An arginine projects from a helix of the antibiotic biosynthesis monooxygenase of a Chloroflexia bacterium, where it meets the framework, CDR1 and CDR3 of the starting nanobody. The site continues across neighbouring strands and a loop bearing a glutamine and two prolines.

Target sequence: MYVRIVRGQPQPEQAEELARRWKEYAAPRLNSAPGFRHGYLSVERTTNRVAGVTVWDNKPGEAVDQTMREFGQQVQDIIAVPPVIEDYEVLAEA

Starting binder: QVQLVETGGGLVQPGGSLRLSCTASGFTFSKWTTTWYRQAPGKQRELVAVINVKEGRTNYTDSVRGRFTISRDNTKNMVYLQMNSLKPEDTAVYYCNVFLNPSWGQGTQVTVSS

Here is the predicted structure of the unmutated complex.
Amino acid sequence: MYVRIVRGQPQPEQAEELARRWKEYAAPRLNSAPGFRHGYLSVERTTNRVAGVTVWDNKPGEAVDQTMREFGQQVQDIIAVPPVIEDYEVLAEA
Amino acid sequence: QVQLVETGGGLVQPGGSLRLSCTASGFTFSKWTTTWYRQAPGKQRELVAVINVKEGRTNYTDSVRGRFTISRDNTKNMVYLQMNSLKPEDTAVYYCNVFLNPSWGQGTQVTVSS
């Protein structure tokens, strides 16, 4: 089981618009992707930083990566700096 | 499939210049914000320069501002990093990538040594 964490910085006051586009574009495609479990887009309000967290049965492959790049096309205009993407293997679950 | 290929690295003396090139299969750079990164041994990969999809606006990390120039050639579908006044602290593997792409190329080694 894997967790993908995407950390980003939206343009000022764009965190809610990013969430709207994520829910409209990314969420339906994630929910139909094989091995997808859960997903959240969260914000830290003091810094306006966001984290997208997705949980997968297996390490995300090219089909998931393509979906992610396509979502990038929808949101690159409202992101201040290129996001950081990390994949972690789950060692323990509660 | 998206694949990124970085070229143009090498060994250069302090104060020298190099031009890095980025090519990609599977998409057109004029449609994507493109970024150069670098990773020195034992360090995290860091952002160096960005060329925005809209009107080609650029931004740089402070340590390279005024020395490095990112540019895009849409007719050749290429992105470049012109590196001038190179310093030993610029020694790293350099990578290009496009917005929100989790896959990386092999990178190109830049070594600045006297």

All structures and binding effects here are computed, not measured. Numbering is sequential along each chain and follows no antibody scheme. Each candidate alters the parent sequence, meaning the best binder so far.

## Candidate 1: position 32

The binder is changed by Trp32→Asp, removing a CDR1 ring that lies against target Arg69 and Gln73. Predicted binding shows no net effect, so the parent sequence stays. Asp32 forms a salt bridge with target Arg69 and a hydrogen bond to Gln76, gains perhaps offset by losses elsewhere, including packing on Pro82.

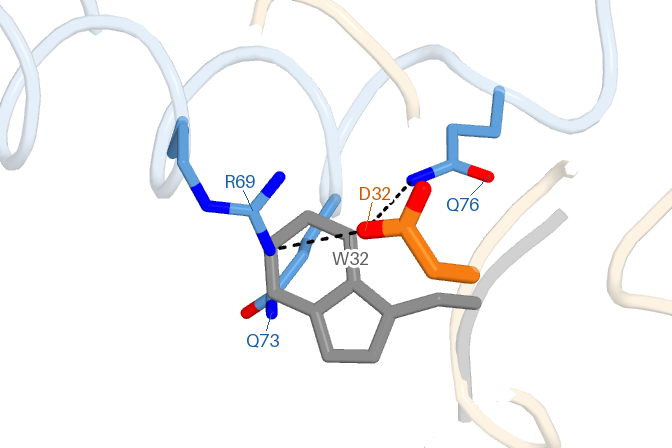
Trp32→Asp near target Arg69, Gln73 and Gln76, with the old side chain gray, the new one orange and target residues blue. Throughout, dashed lines are the polar contacts of just the one model drawn; some don't hold up in repeat predictions, and the text doesn't count them.

## Candidate 2: positions 35, 50 and 99

Thr35→Ala/Val50→Ile/Phe99→Val alters two neighbours of target Pro82 and a ring covering Gly72, Gln76, Ile79 and Pro83. According to the prediction, the binder becomes worse at holding the target. No reliable pose emerges, though valine may be too short to replace the ring.

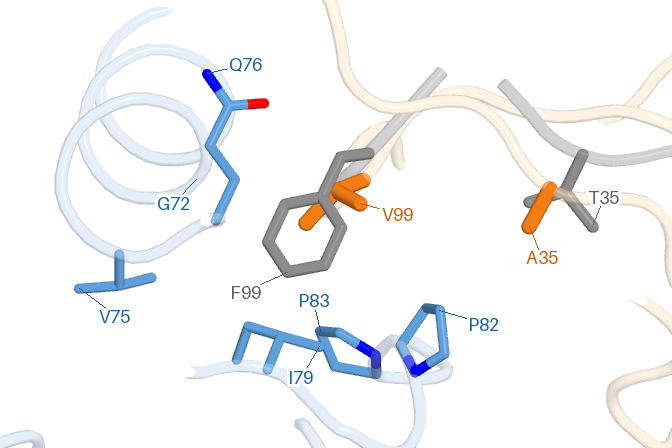
Phe99→Val and Thr35→Ala near target Gln76, Ile79, Pro82 and Pro83.

## Candidate 3: positions 35 and 101

Thr35→Asn/Asn101→Ile replaces a threonine touching target Pro82 and an asparagine hydrogen-bonded to Arg69. The pair seems to diminish predicted affinity greatly. The binder's placement is uncertain, but an isoleucine side chain cannot hydrogen-bond, which may contribute.

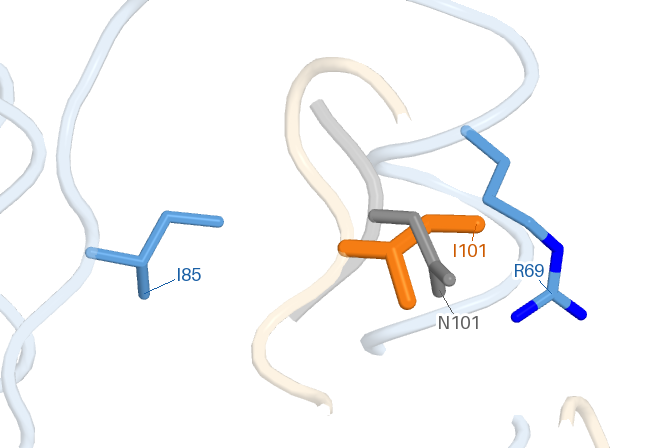
Asn101→Ile beside target Arg69 and Ile85.

## Candidate 4: positions 99 and 100

CDR3 is changed by Phe99→Pro/Leu100→Phe. Both old residues touch target Gly72 and Pro83, and the leucine also reaches Met68 and Ile85. Severe impairment of computed binding follows, with no dependable pose. Proline may distort the loop, but the two effects cannot be separated.

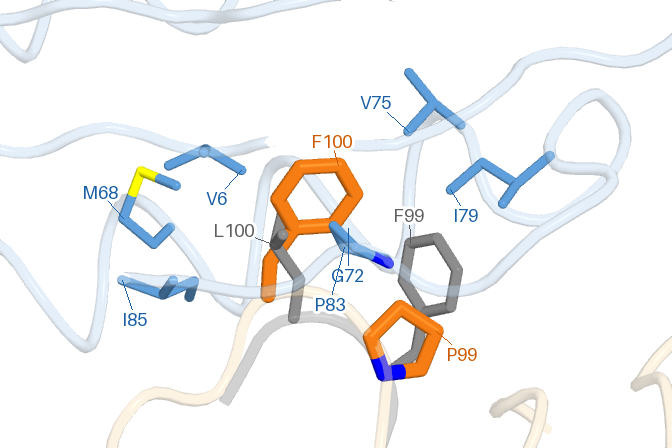
Phe99→Pro/Leu100→Phe among target Met68, Gly72, Pro83 and Ile85.

## Candidate 5: position 102

Pro102→Val removes a ring resting against target Arg4, Asp65 and Ile85. The prediction makes this binder worse at holding the target and leaves its contacts unresolved. Since valine is also small and nonpolar, proline's shape or backbone restraint probably matters.

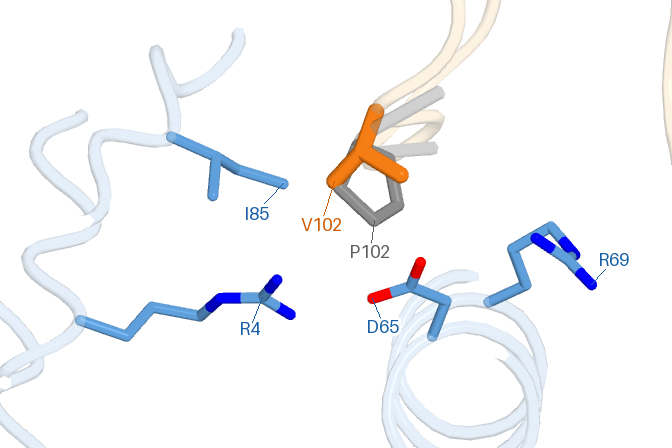
Pro102→Val beside target Arg4, Asp65 and Ile85.

## Candidate 6: positions 102 and 103

Pro102→Tyr/Ser103→Thr replaces the same proline and a serine that grazes target Asp65. Modelled affinity seems to fall sharply. No trustworthy pose results; tyrosine may be both too bulky and unable to restrain the loop.

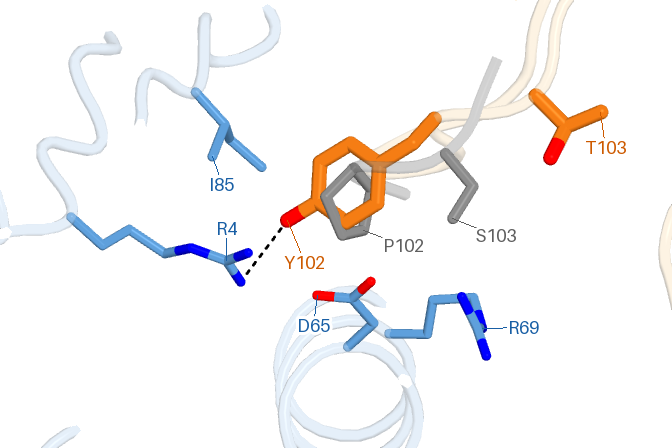
Pro102→Tyr/Ser103→Thr near target Arg4, Asp65 and Ile85.

## Candidate 7: positions 101 and 103

The binder is changed by Asn101→Val/Ser103→Pro, at residues that respectively bond to target Arg69 and brush Asp65. What follows is a large predicted impairment, without a settled pose. Loss of the asparagine's amide and a new backbone constraint are both plausible causes.

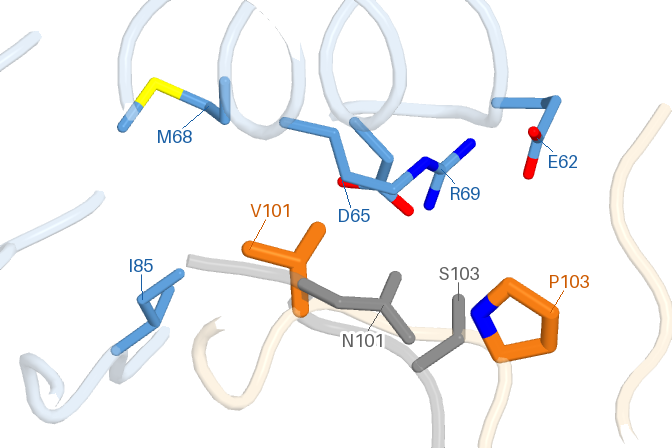
Asn101→Val/Ser103→Pro near target Asp65 and Arg69.

## Candidate 8: positions 35, 50 and 103

Thr35→Ser/Val50→His/Ser103→Met changes two residues on target Pro82 and the serine near Asp65. According to the prediction, the binder holds the target no better or worse, and the starting design remains the parent sequence. His50 keeps the packing on Pro82, Ser35 hardly reaches it, and Met103 only skims target Asp65 and Arg69. These positions appear to allow some variety.

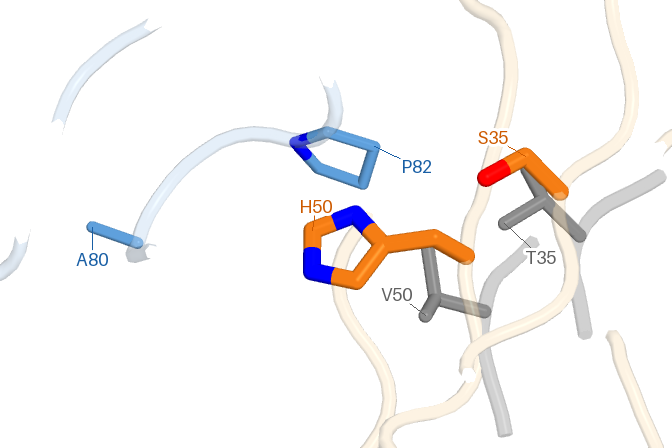
Val50→His and Thr35→Ser beside target Ala80 and Pro82.

## Candidate 9: positions 52 and 99

Asn52→Trp/Phe99→Met replaces a CDR2 residue with no steady contact and the ring over target Gly72, Gln76, Ile79 and Pro83. The pair seems to enhance predicted affinity and enters the parent sequence. Trp52 lies along the target loop from Ile79 to Pro82, while Met99 keeps most of the old ring's partners. The added loop coverage is a likely benefit, though neither substitution is tested alone.

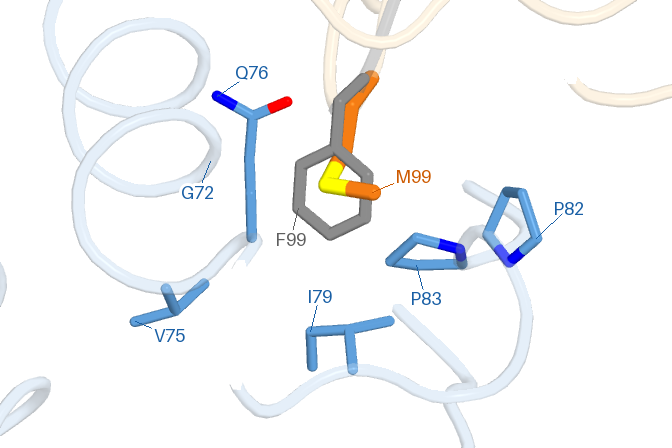
Phe99→Met among target Gly72, Gln76, Ile79 and Pro83.

## Candidate 10: positions 50 and 102

The binder is changed by Val50→Tyr/Pro102→Ser, where valine meets target Pro82 and proline meets Arg4, Asp65 and Ile85. Computed binding is heavily impaired. Tyr50 still touches Pro82, and Ser102 bonds to Asp65, but binder Leu100 loses target Phe71 and Gly72. A looser CDR3 may cost more than the new hydrogen bond returns.

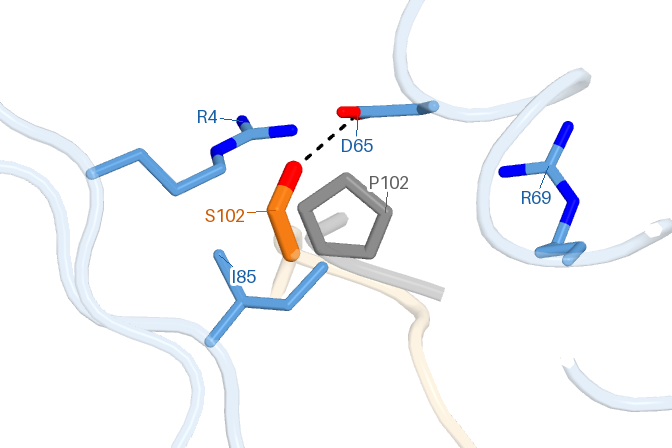
Pro102→Ser beside target Arg4, Asp65 and Ile85.

## Candidate 11: positions 32, 52 and 100

Trp32→Ser/Trp52→Arg/Leu100→Phe removes one ring from target Arg69 and Gln73, another from the Ile79 to Pro82 stretch, and a leucine from among Met68, Phe71, Gly72, Pro83 and Ile85. According to the prediction, this binder is better at holding the target, and it becomes the parent sequence.

Phe100 gives up target Ile85 but adds Val6 and Val75. Arg52 hydrogen-bonds to the backbone of target Gln76, Ile79 and Ala80, while Ser32 makes little contact. Fuller packing of the hydrophobic pocket and arginine's donation to loop carbonyls could both contribute.

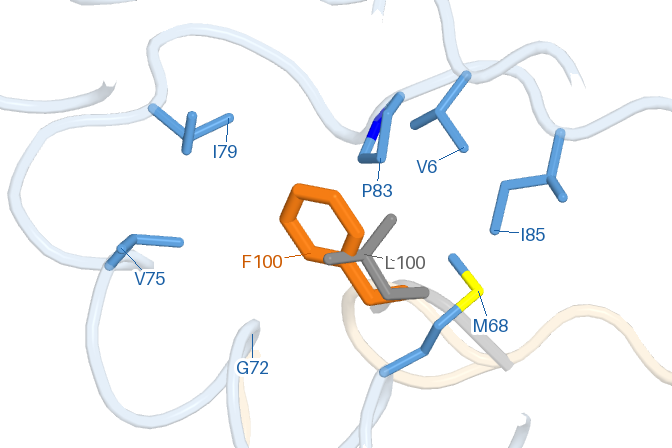
Leu100→Phe among target Val6, Met68, Val75 and Pro83.

## Candidate 12: positions 50, 52 and 102

Val50→Pro/Arg52→Lys/Pro102→Glu alters the valine on target Pro82, the arginine bonded to the loop, and the proline on Arg4, Asp65 and Ile85. The set seems to diminish computed affinity. The pose shifts: Pro50 has no lasting contact, Lys52 lacks the backbone bonds, and Glu102 lies near target Asp87. Charge repulsion and lost anchoring may share the blame.

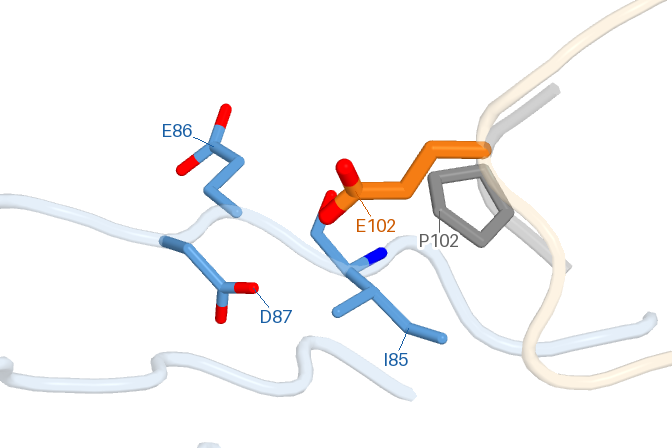
Pro102→Glu near target Ile85, Glu86 and Asp87, with the old binder laid onto the new pose.

## Candidate 13: positions 31 and 101

The binder is changed by Lys31→Arg/Asn101→Ser. The lysine makes a backbone hydrogen bond to target Gln76, and the asparagine bonds to Arg69. Impairment of predicted binding follows. Both bonds survive, and although binder Met99 loses target Gly72, the contacts offer no clear explanation.

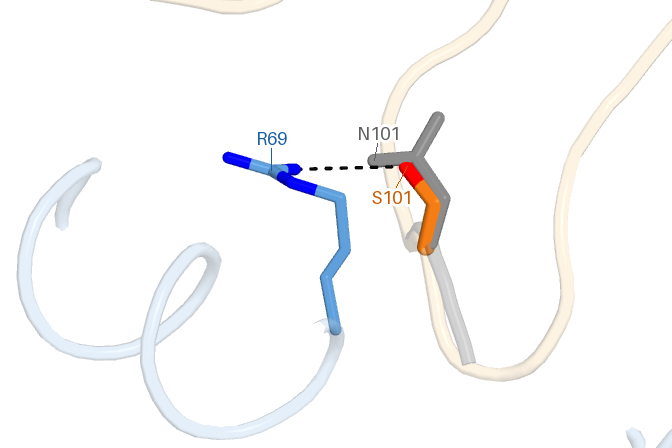
Asn101→Ser beside target Arg69.

## Candidate 14: positions 31, 52 and 100

Lys31→Glu/Arg52→Ile/Phe100→Ser replaces two residues bonded to the target loop at Gln76, along with the ring in the Met68 pocket. The prediction makes the binder far worse at holding the target and yields no credible pose. Serine probably leaves the pocket underfilled, and isoleucine cannot reproduce arginine's hydrogen bonds.

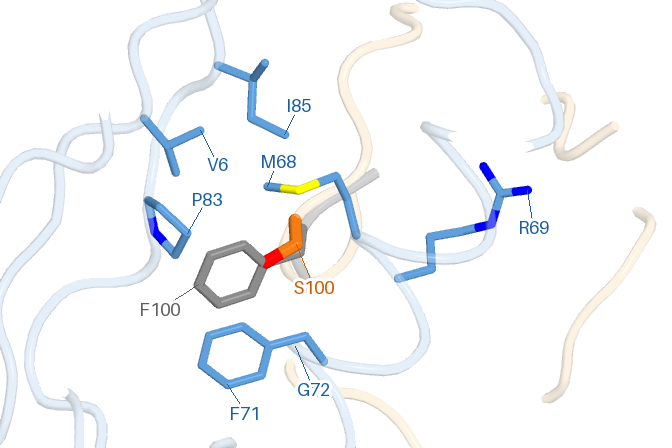
Phe100→Ser among target Val6, Met68, Phe71 and Pro83.

## Candidate 15: positions 32, 33 and 100

Ser32→Ala/Thr33→Ile/Phe100→Tyr changes a serine lightly touching target Gln73 and Gln76, a threonine bonded to Gln76, and the pocket ring. Predicted affinity seems to decline. Ile33 retains the backbone bond to Gln76 but loses the side-chain one, and Tyr100 stays in the pocket. The missing bond or a hydroxyl in nonpolar surroundings could be responsible.

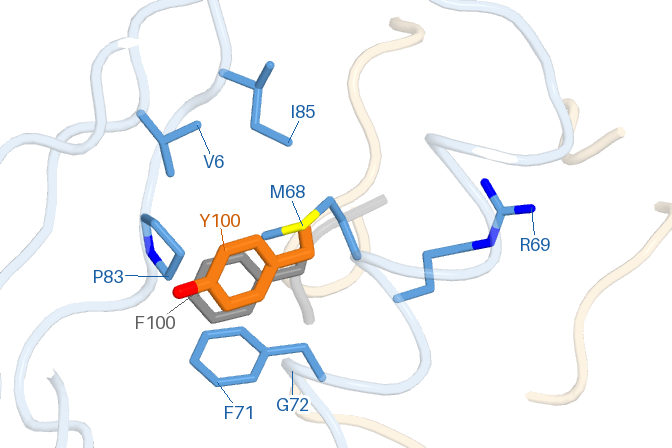
Phe100→Tyr among target Val6, Met68, Phe71 and Ile85.

## Candidate 16: positions 32 and 100

The binder is changed by Ser32→Gln/Phe100→Trp, enlarging the residue near target Gln73 and the ring against Met68 and Phe71. Modelled binding suffers greatly, and the binder cannot be placed with confidence. Tryptophan may overfill the pocket, although an effect of glutamine cannot be excluded.

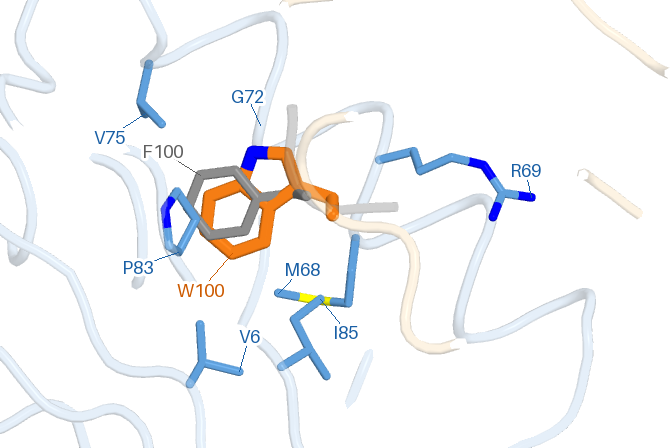
Phe100→Trp among target Val6, Met68, Val75 and Pro83.

## Candidate 17: position 35

Thr35→Leu replaces a residue that by now only grazes target Pro82. According to the prediction, the binder holds the target better, and the substitution joins the parent sequence. Leu35 packs against Pro82, and binder Phe100 gains target Ile79. The longer nonpolar side chain probably suits the proline ring, outweighing losses that include binder Val50's packing there and Arg52's bond to target Ala80.

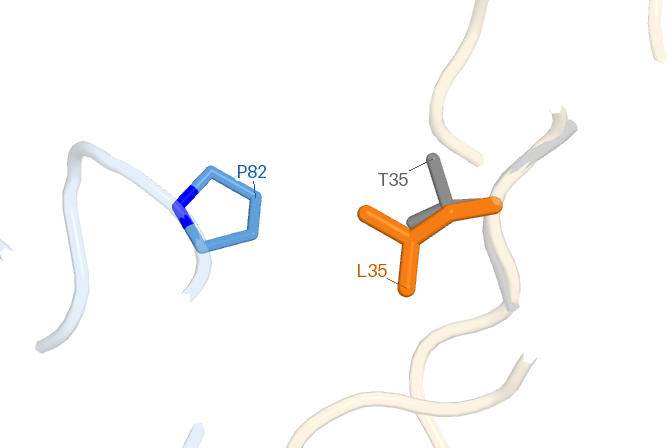
Thr35→Leu beside target Pro82.

## Candidate 18: position 33

Thr33→Pro replaces a residue that bonds to target Gln76 through both backbone and side chain. It seems to diminish predicted affinity severely. Pro33 merely rests against Gln76, and binder Lys31 and Met99 lose their hold on that glutamine. Proline has neither an amide hydrogen nor a hydroxyl, which likely undoes this network.

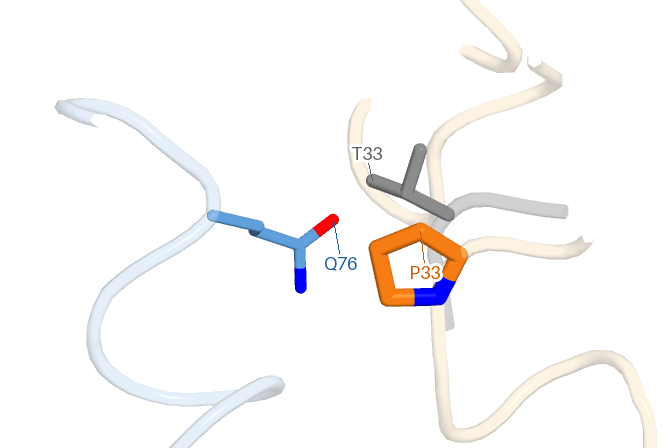
Thr33→Pro beside target Gln76.

## What the predictions favor

The best design is candidate 17, carrying Trp32→Ser/Thr35→Leu/Asn52→Arg/Phe99→Met/Leu100→Phe. Its predicted binding is far better than that of the starting binder, and its interface is modelled with confidence.

Final binder: QVQLVETGGGLVQPGGSLRLSCTASGFTFSKSTTLWYRQAPGKQRELVAVIRVKEGRTNYTDSVRGRFTISRDNTKNMVYLQMNSLKPEDTAVYYCNVMFNPSWGQGTQVTVSS

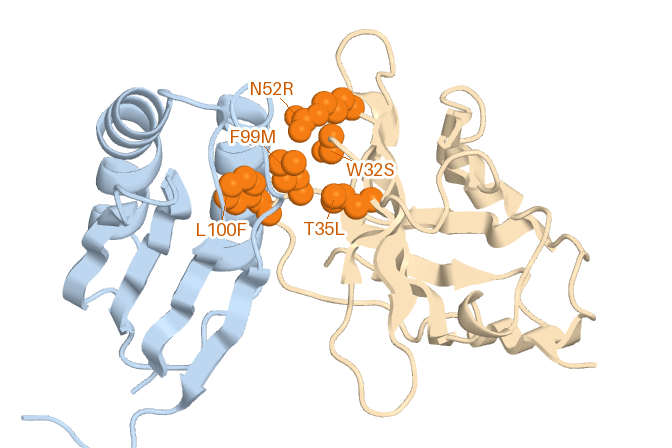
The final complex, with the target pale blue, the binder pale orange and side chains that differ from the start as orange spheres.

The predictions favor a hydrophobic CDR3 core with hydrogen bonds on either side. Binder position 100 does best with phenylalanine against target Met68, Phe71, Gly72, Val75, Ile79 and Pro83, with Met99 covering the adjacent loop. Candidates with serine, tyrosine or tryptophan at 100, or valine or proline at 99, fare worse, though always alongside other substitutions. The same caveat applies to the preference for binder Asn101 on target Arg69. Binder Pro102, against target Arg4, Asp65 and Ile85, has firmer support, since even a lone change to valine lowers predicted binding.

Along the target loop, the predictions favor binder Thr33 bonding to Gln76, binder Arg52 donating to backbone carbonyls, and the nonpolar reach of binder Leu35 onto Pro82. Binder positions 32, 50 and 103 appear more permissive. The main things to avoid are proline at 33, loss of proline at 102, and a polar or oversized side chain at 100.